The starting design was a nanobody of 123 residues, modelled against a helical surface of a phage tail protein from Pseudomonas.

Target sequence: MANQARGQRDYLLSVAAIRIAPLQDAADLDEATTAEVALLKKWKQYRVAVNRVPDQPDYPLSITWPVEPS

Starting nanobody: QVQLQESGGGLVQAGGSLRLSCAASGQTSGLINMGWFRQAPGKEREFVALITRSGGFTYYADSVQGRFTISRDNAETTVYLQMNSLKPEDTAVYYCAAFVSTDERTGDVRAYWGQGTQVTVSS

Predicted complex (target, then binder):
Amino acid sequence: MANQARGQRDYLLSVAAIRIAPLQDAADLDEATTAEVALLKKWKQYRVAVNRVPDQPDYPLSITWPVEPS
Amino acid sequence: QVQLQESGGGLVQAGGSLRLSCAASGQTSGLINMGWFRQAPGKEREFVALITRSGGFTYYADSVQGRFTISRDNAETTVYLQMNSLKPEDTAVYYCAAFVSTDERTGDVRAYWGQGTQVTVSS
Repeated sequence: MANQARGQRDYLLSVAAIRIAPLQDAADLDEATTAEVALLKKWKQYRVAVNRVPDQPDYPLSITWPVEPS
Repeated sequence: QVQLQESGGGLVQAGGSLRLSCAASGQTSGLINMGWFRQAPGKEREFVALITRSGGFTYYADSVQGRFTISRDNAETTVYLQMNSLKPEDTAVYYCAAFVSTDERTGDVRAYWGQGTQVTVSS
């Protein structure tokens, strides 16, 4: 249902926020390692995809949830 | 800005219960989720439970599923964590978190954290 899909999206946006914040801080301080910069990009791509779930053609009846970065 | 006030931590014997509370105040209009995280000594902060503002959907870490219950008040700015059947491995500092949407176009969300409350479960 659309309410549950909105809840799931909001939950995943919160997960992304947790993961992005320390990586973004490291990048802002010019202290990020190459691995941290790459991971930051992957998490930002994930956040964009999660935010756009309502734009999928069959939303909310069929939803492809983005896969979290490993 | 959002301020978080936690309460309810303490010392309890294994098998016991505790109830944590967290009240959010300040600029809460963009609030989308509130929840609880915990950090044991020498470990990274880990997710415990979260409740969505829209719809009241709840999410739990596998390690607490069935034992902990997150709930909220009618104003949706105070959340509670009922912790039952506590185990020594639940010992940690528990942090309240509030998540606020800062840009719906990009999905940007900012997390605010409480100061933490100690929960100690003795055997």

Residues are numbered sequentially along each chain, without an antibody numbering scheme. All structures and binding effects described here were predicted by computation, and none was measured.

The nanobody lay mainly along a helical stretch near the target's N terminus. In CDR2, Phe57 rested against target Asn3 and Gln4, Thr52 against Gly7, and Leu50 against Tyr11. Binder Tyr59 lay across target Gln8 and Tyr11 and hydrogen-bonded to Gln8. In CDR1, Ile32 and Asn33 met target Asp10, with Asn33 also bonding to Ser14. Further along, Phe99 of CDR3 covered target Ser14 and Ile18, and Val109 covered Leu13 and Ala17. The framework added Phe47 against target Tyr11, and Phe37 and Trp113 against Ile18.

CDR3 also reached another helical segment, where the backbone of binder Glu104 and Arg105 hydrogen-bonded to target Asn51, and binder Asp108 formed a salt bridge with target Arg47. Each mutant was made from, and compared with, the best design so far, called the template.

## Mutant 1: position 105

The CDR3 edit p.Arg105Ser was expected to make little difference to binding. Arginine had bonded to target Asn51 through its backbone, and serine did the same. A main-chain bond can survive a change of side chain, which probably explains the tolerance. Elsewhere, binder Phe47 lost contact with target Tyr11. The starting design remained the template.

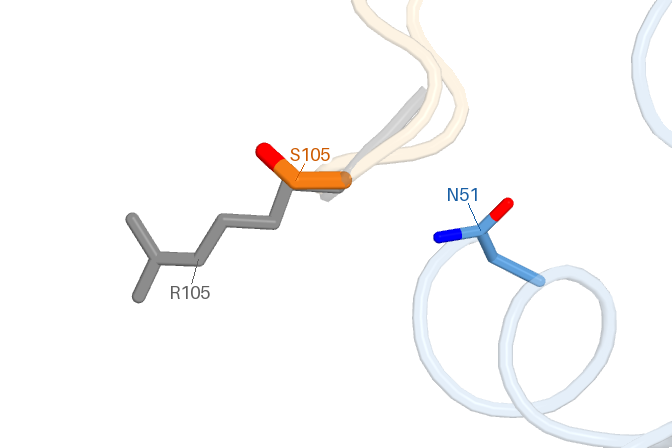
The p.Arg105Ser edit near target Asn51, with the old side chain in gray, the new one in orange and target residues in blue. The close-ups each come from a single predicted structure, whose polar contacts are dashed; only those that persist from model to model count as bonds in the text.

## Mutant 2: position 33

In CDR1, p.Asn33Tyr was expected to hurt badly. Asparagine had fitted against target Asp10, bonding to its backbone and to Ser14. With tyrosine, the nanobody could not be placed reliably on the target, so its contacts were unknown. A large aromatic ring may simply not fit so close to the helix. The edit was dropped.

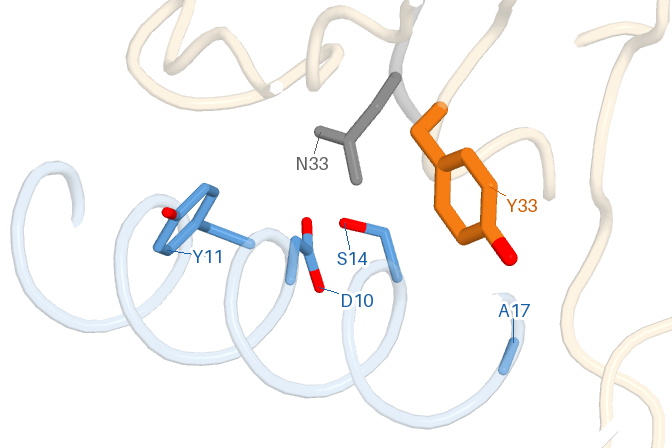
The p.Asn33Tyr edit with target Asp10, Tyr11, Ser14 and Ala17.

## Mutant 3: position 59

Predicted binding stayed about level with p.Tyr59His in CDR2. Tyrosine had touched target Gln8 and Tyr11 and bonded to both the side chain and the backbone of Gln8. The smaller histidine ring kept only the contact with Tyr11, while binder Ser54 gained one with target Arg6. The bonds to Gln8 therefore seemed dispensable, although the new contact may have offset their loss. The template kept Tyr59.

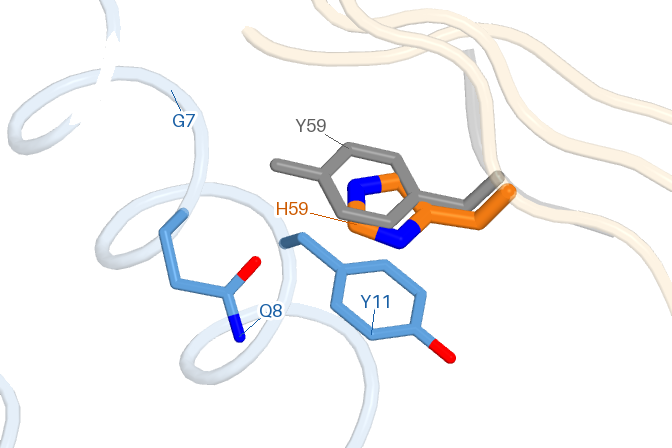
The p.Tyr59His edit with target Gly7, Gln8 and Tyr11.

## Mutant 4: position 99

The CDR3 edit p.Phe99Trp was expected to hurt severely. Phenylalanine had lain over target Ser14 and Ile18, whereas the tryptophan mutant gave no trustworthy binding arrangement. Both side chains are aromatic, but the fused rings of tryptophan need more room, and the space against the helix was probably too limited. Phe99 stayed.

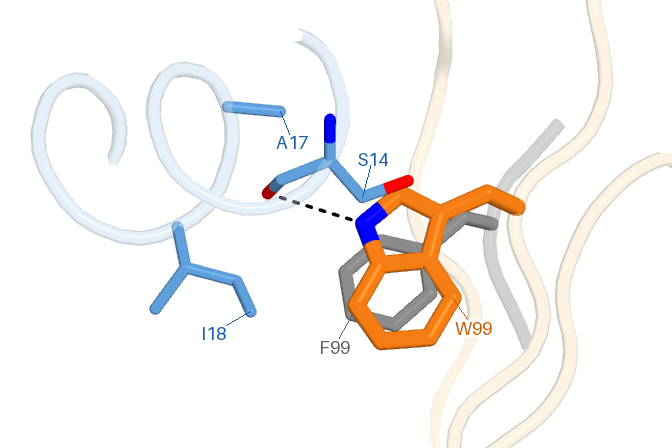
The p.Phe99Trp edit with target Ser14, Ala17 and Ile18.

## Mutant 5: positions 53 and 101

Together, p.Arg53Met in CDR2 and p.Ser101Leu in CDR3 were expected to help. Neither arginine nor methionine at position 53 made a lasting contact with the target. Ser101 had made none either, and leucine only grazed target Leu13. Binder Phe47 lost its contact with target Tyr11.

These small shifts did not clearly explain the gain. Leucine may have extended the nonpolar surface facing Leu13, or removing a positive charge may have suited a site containing target Arg6 and Arg9. Neither edit could be credited alone, and both entered the template.

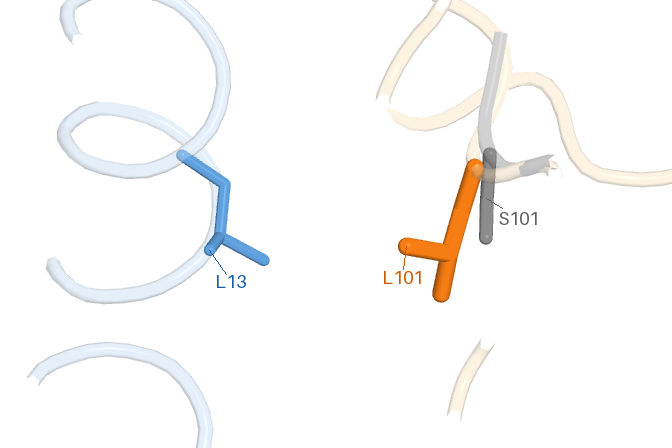
The p.Ser101Leu edit beside target Leu13.

## Mutant 6: position 33

With p.Asn33Ser in CDR1, neither help nor harm was expected. Serine kept the hydrogen bond to target Ser14 but gave up asparagine's contact with Asp10, including the bond to its backbone. Set beside the tyrosine result, this suggested that the position needed a compact residue, perhaps one able to bond to Ser14, more than it needed to reach Asp10. Asn33 was retained.

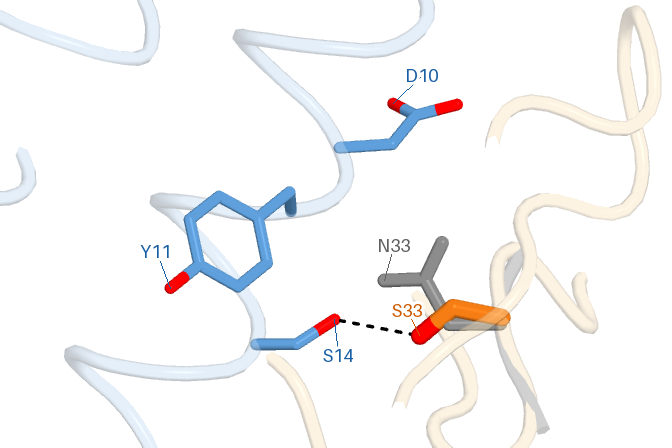
The p.Asn33Ser edit with target Asp10, Tyr11 and Ser14.

## Mutant 7: positions 59 and 104

Combining p.Tyr59Phe in CDR2 with p.Glu104Arg in CDR3 left predicted binding essentially unchanged. Phenylalanine still lay against target Gln8 and Tyr11 but, lacking a hydroxyl group, made no hydrogen bonds to Gln8. Arg104 preserved the backbone bond to target Asn51 while bringing a positive charge near target Arg6 and Arg9.

Opposing effects could have cancelled. Still, the result agreed with the histidine mutant in suggesting that a ring at position 59 could serve without bonding to Gln8. Neither edit was kept.

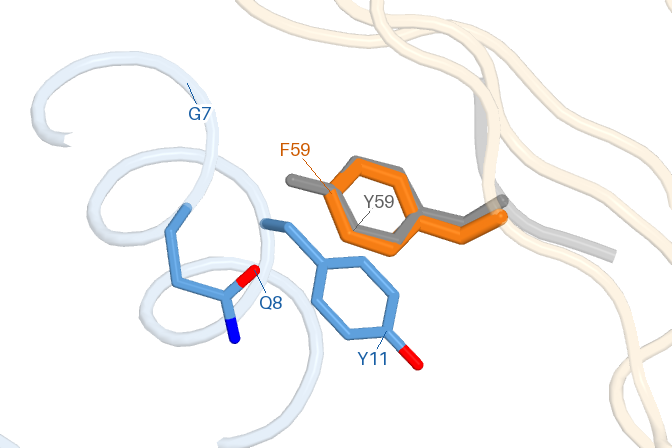
The p.Tyr59Phe edit with target Gly7, Gln8 and Tyr11.

## Mutant 8: position 101

The edit p.Leu101Phe in CDR3 was expected to hurt. Where leucine had only brushed target Leu13, phenylalanine pressed against it, but binder Val109 lost its own contact with that residue. The ring appeared to compete with its neighbour for the same surface, so closer contact at one position did not make a better interface. The template kept Leu101.

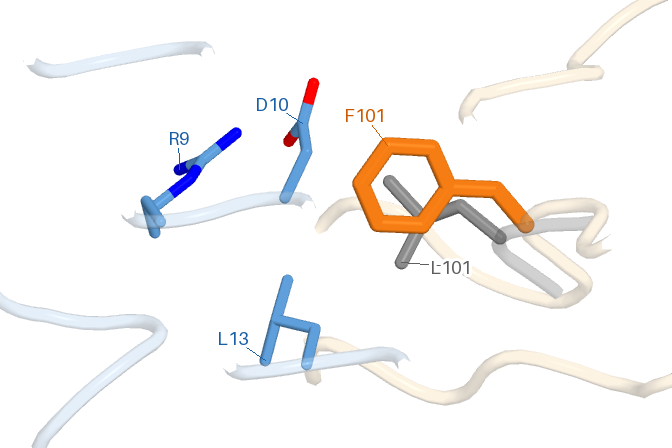
The p.Leu101Phe edit with target Arg9, Asp10 and Leu13.

## Mutant 9: position 107

A large loss of binding was predicted for p.Gly107Arg in CDR3. Glycine had sat just within reach of target Leu13, Arg47 and Asn51. Arginine lay against Leu13 and Asn51, hydrogen-bonded to Asn51 and formed a salt bridge with target Asp10. However, it also approached the positive charge of target Arg9, and binder Glu104 lost its backbone bond to Asn51.

The added contacts may have come at the cost of loop shape, since glycine permits close approaches and backbone angles that other residues do not. Charge repulsion may have added to the penalty. Gly107 remained.

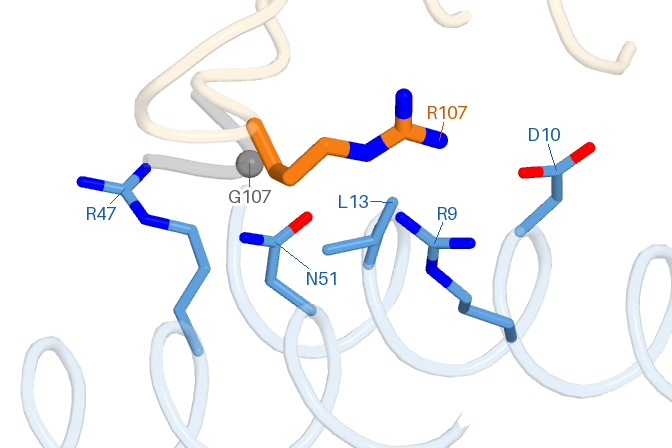
The p.Gly107Arg edit with target Arg9, Asp10, Leu13, Arg47 and Asn51.

## Mutant 10: position 111

Near the end of CDR3, p.Ala111Ile was expected to help. The methyl group of alanine had scarcely reached target Ile18, while isoleucine settled against both Ala17 and Ile18. The larger side chain probably buried more of this hydrophobic patch, and it did so without displacing other contacts. This mutant became the template, carrying Met53, Leu101 and Ile111.

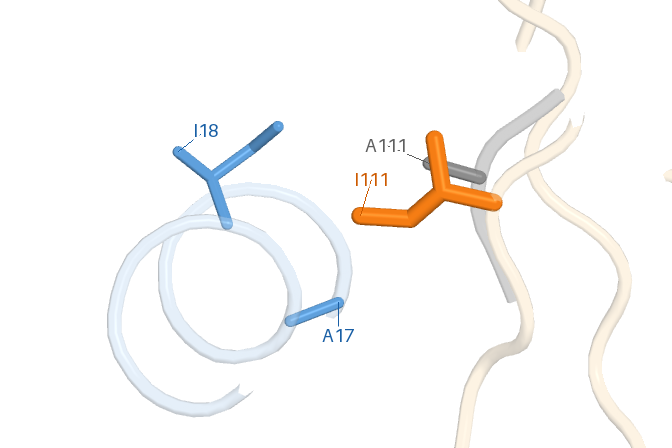
The p.Ala111Ile edit with target Ala17 and Ile18.

## Mutant 11: position 99

The edit p.Phe99Leu in CDR3 was expected to hurt greatly. Leucine still met target Ser14 but no longer reached Ile18. A contact gained between binder Tyr59 and target Gln8 did not make up the difference. With tryptophan apparently too large and leucine too short, the position seemed to call for the size and flat shape of phenylalanine, which was retained.

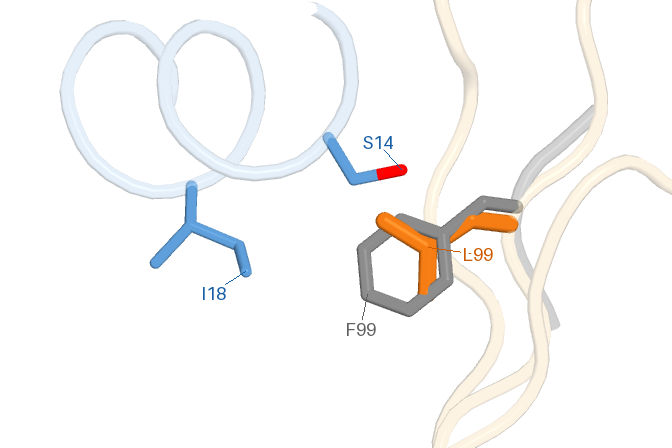
The p.Phe99Leu edit with target Ser14 and Ile18.

## Mutant 12: position 57

In CDR2, p.Phe57Asn was expected to help binding. In the template, phenylalanine had rested against target Asn3, Gln4 and Gly7. Asparagine kept the contact with Gly7 and formed a hydrogen bond to the backbone of Gln4. This end of the target helix is largely polar, so a small amide with a backbone partner plausibly suited it better than a hydrophobic ring. The gain came even though binder Trp113 lost contact with target Ile18. Asn57 joined the template.

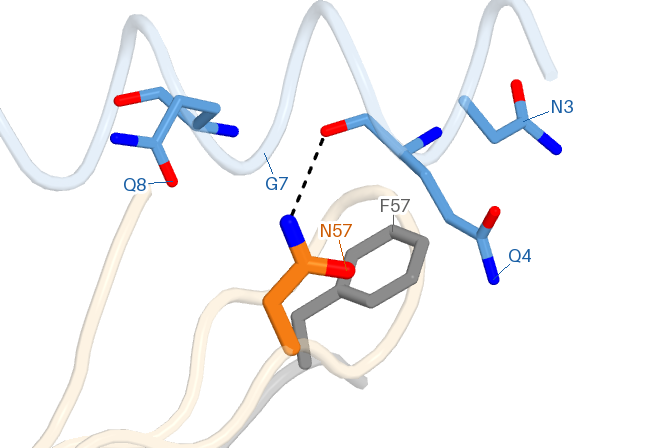
The p.Phe57Asn edit with target Asn3, Gln4, Gly7 and Gln8.

## Mutant 13: positions 57 and 101

The pairing of p.Asn57Asp in CDR2 and p.Leu101Arg in CDR3 was expected to hurt substantially. Aspartate lost the bond to the backbone of target Gln4 and only skimmed Gln4 and Gly7. Unlike asparagine, a charged aspartate cannot donate a hydrogen bond to a backbone carbonyl.

Leu101 had lightly touched target Arg9 and Leu13. Arginine instead formed a salt bridge with target Asp10 while sitting near the positive Arg9. Binder Ser54 also lost a contact with target Arg6. Either edit, or both, could have caused the decline, and neither was carried forward.

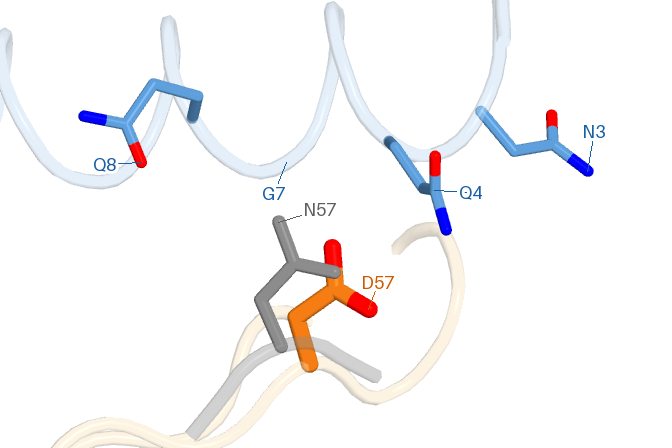
The p.Asn57Asp edit with target Asn3, Gln4, Gly7 and Gln8.

## Mutant 14: position 101

Weaker binding was predicted for p.Leu101Tyr in CDR3. Tyrosine turned leucine's light contacts into a hydrogen bond with target Arg9 and firm contact with Leu13. Binder Gly55 also gained a main-chain bond with target Asn3. Yet binder Val109 lost Leu13, just as it had with phenylalanine. The repeated pattern suggested that an aromatic ring here crowded Val109 away from the helix, at a cost the new bonds could not repay. Leu101 was kept.

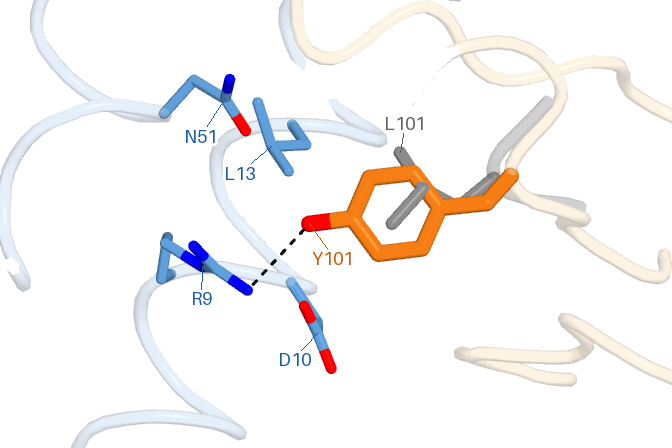
The p.Leu101Tyr edit with target Arg9, Asp10, Leu13 and Asn51.

## Mutant 15: position 106

The CDR3 edit p.Thr106Asn was expected to be roughly neutral. Threonine and asparagine both made only glancing contact with target Arg47 and Asn51. Exchanging one small polar residue for another at the margin of the interface apparently gave little to gain or lose. The template was unchanged.

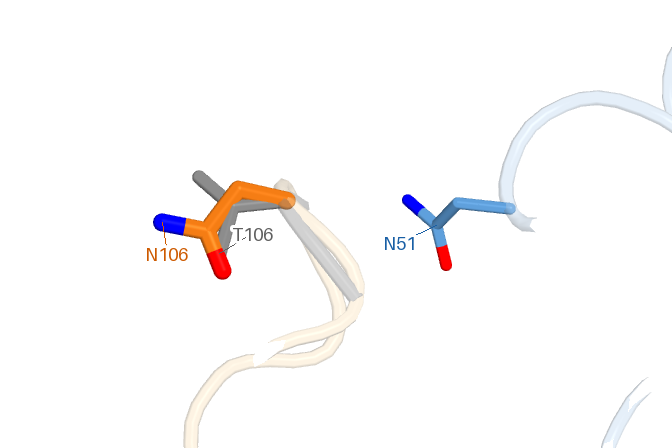
The p.Thr106Asn edit near target Asn51.

## Mutant 16: positions 59 and 107

Made together, p.Tyr59Ile in CDR2 and p.Gly107Ala in CDR3 were expected to hurt markedly. Isoleucine kept tyrosine's contact with target Tyr11 but neither touched nor bonded to Gln8. Alanine pressed against target Leu13, Arg47 and Asn51, which glycine had only approached.

Histidine at position 59 had given up Gln8 without apparent cost, and arginine at position 107 had been damaging alone, so crowding by the added methyl group was a plausible cause. However, isoleucine was also the only nonaromatic residue tried at position 59, and the two effects could not be separated. Both edits were discarded.

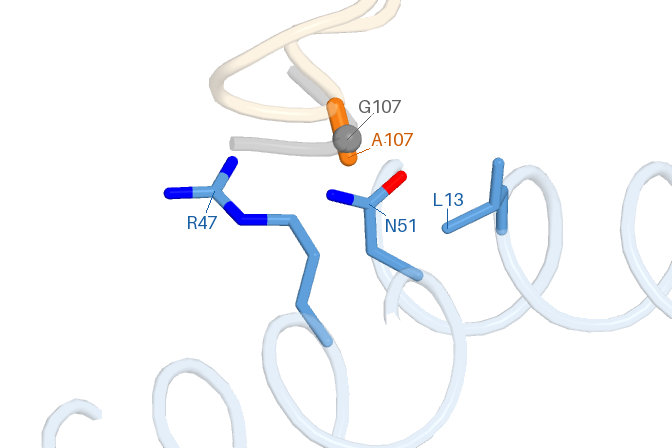
The p.Gly107Ala edit with target Leu13, Arg47 and Asn51.

## Mutant 17: position 108

No appreciable change in binding was expected from p.Asp108Leu in CDR3. The salt bridge to target Arg47 disappeared, leaving leucine in faint contact with it, while the backbone of binder Thr106 gained a hydrogen bond to Arg47. That bond may have compensated, or the salt bridge may have been worth little, as is common for ion pairs exposed to water. The template kept Asp108.

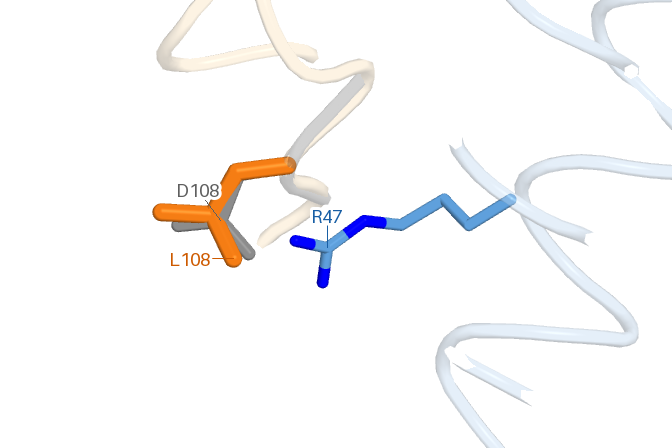
The p.Asp108Leu edit beside target Arg47.

## The resulting design

The best design was mutant 12, which carried p.Arg53Met, p.Phe57Asn, p.Ser101Leu and p.Ala111Ile. It was expected to bind far better than the starting nanobody, and its interface was predicted with confidence.

Final nanobody: QVQLQESGGGLVQAGGSLRLSCAASGQTSGLINMGWFRQAPGKEREFVALITMSGGNTYYADSVQGRFTISRDNAETTVYLQMNSLKPEDTAVYYCAAFVLTDERTGDVRIYWGQGTQVTVSS

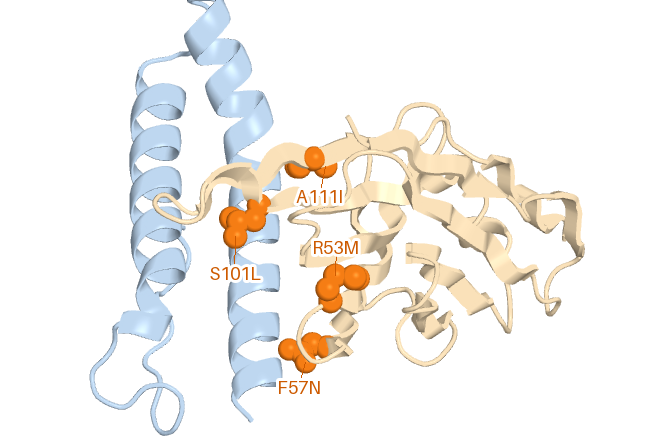
The whole final complex, with the target in pale blue, the binder in pale orange and the side chains that differ from the start as orange spheres.

## What this target wants from a binder

The predictions favored well-fitted hydrophobic cover over target Leu13, Ala17 and Ile18. On the binder, this meant phenylalanine at position 99, where both a larger and a smaller residue fared much worse, and isoleucine at 111, with Phe37 and Val109 completing the patch. Leucine at 101 was preferred to aromatic rings, which appeared to displace Val109, although its advantage over serine was seen only together with Met53.

Along the more polar part of the helix, the predictions favored asparagine at binder position 57, bonded to the backbone of target Gln4, and a small polar residue at 33, bonded to target Ser14. Tyrosine, histidine and phenylalanine all appeared acceptable at 59, against target Tyr11. Near target Arg47 and Asn51, loop shape seemed to matter more than side chains: binder positions 104, 105, 106 and 108 tolerated the replacements tried, whereas both mutants lacking Gly107 fared much worse.

The predictions argued against extra bulk at binder positions 33, 99 and 107, and gave no support to using arginine to reach target Asp10, with Arg9 next door. Added contacts were favored where they appeared to fill free space and left the neighbouring interactions intact.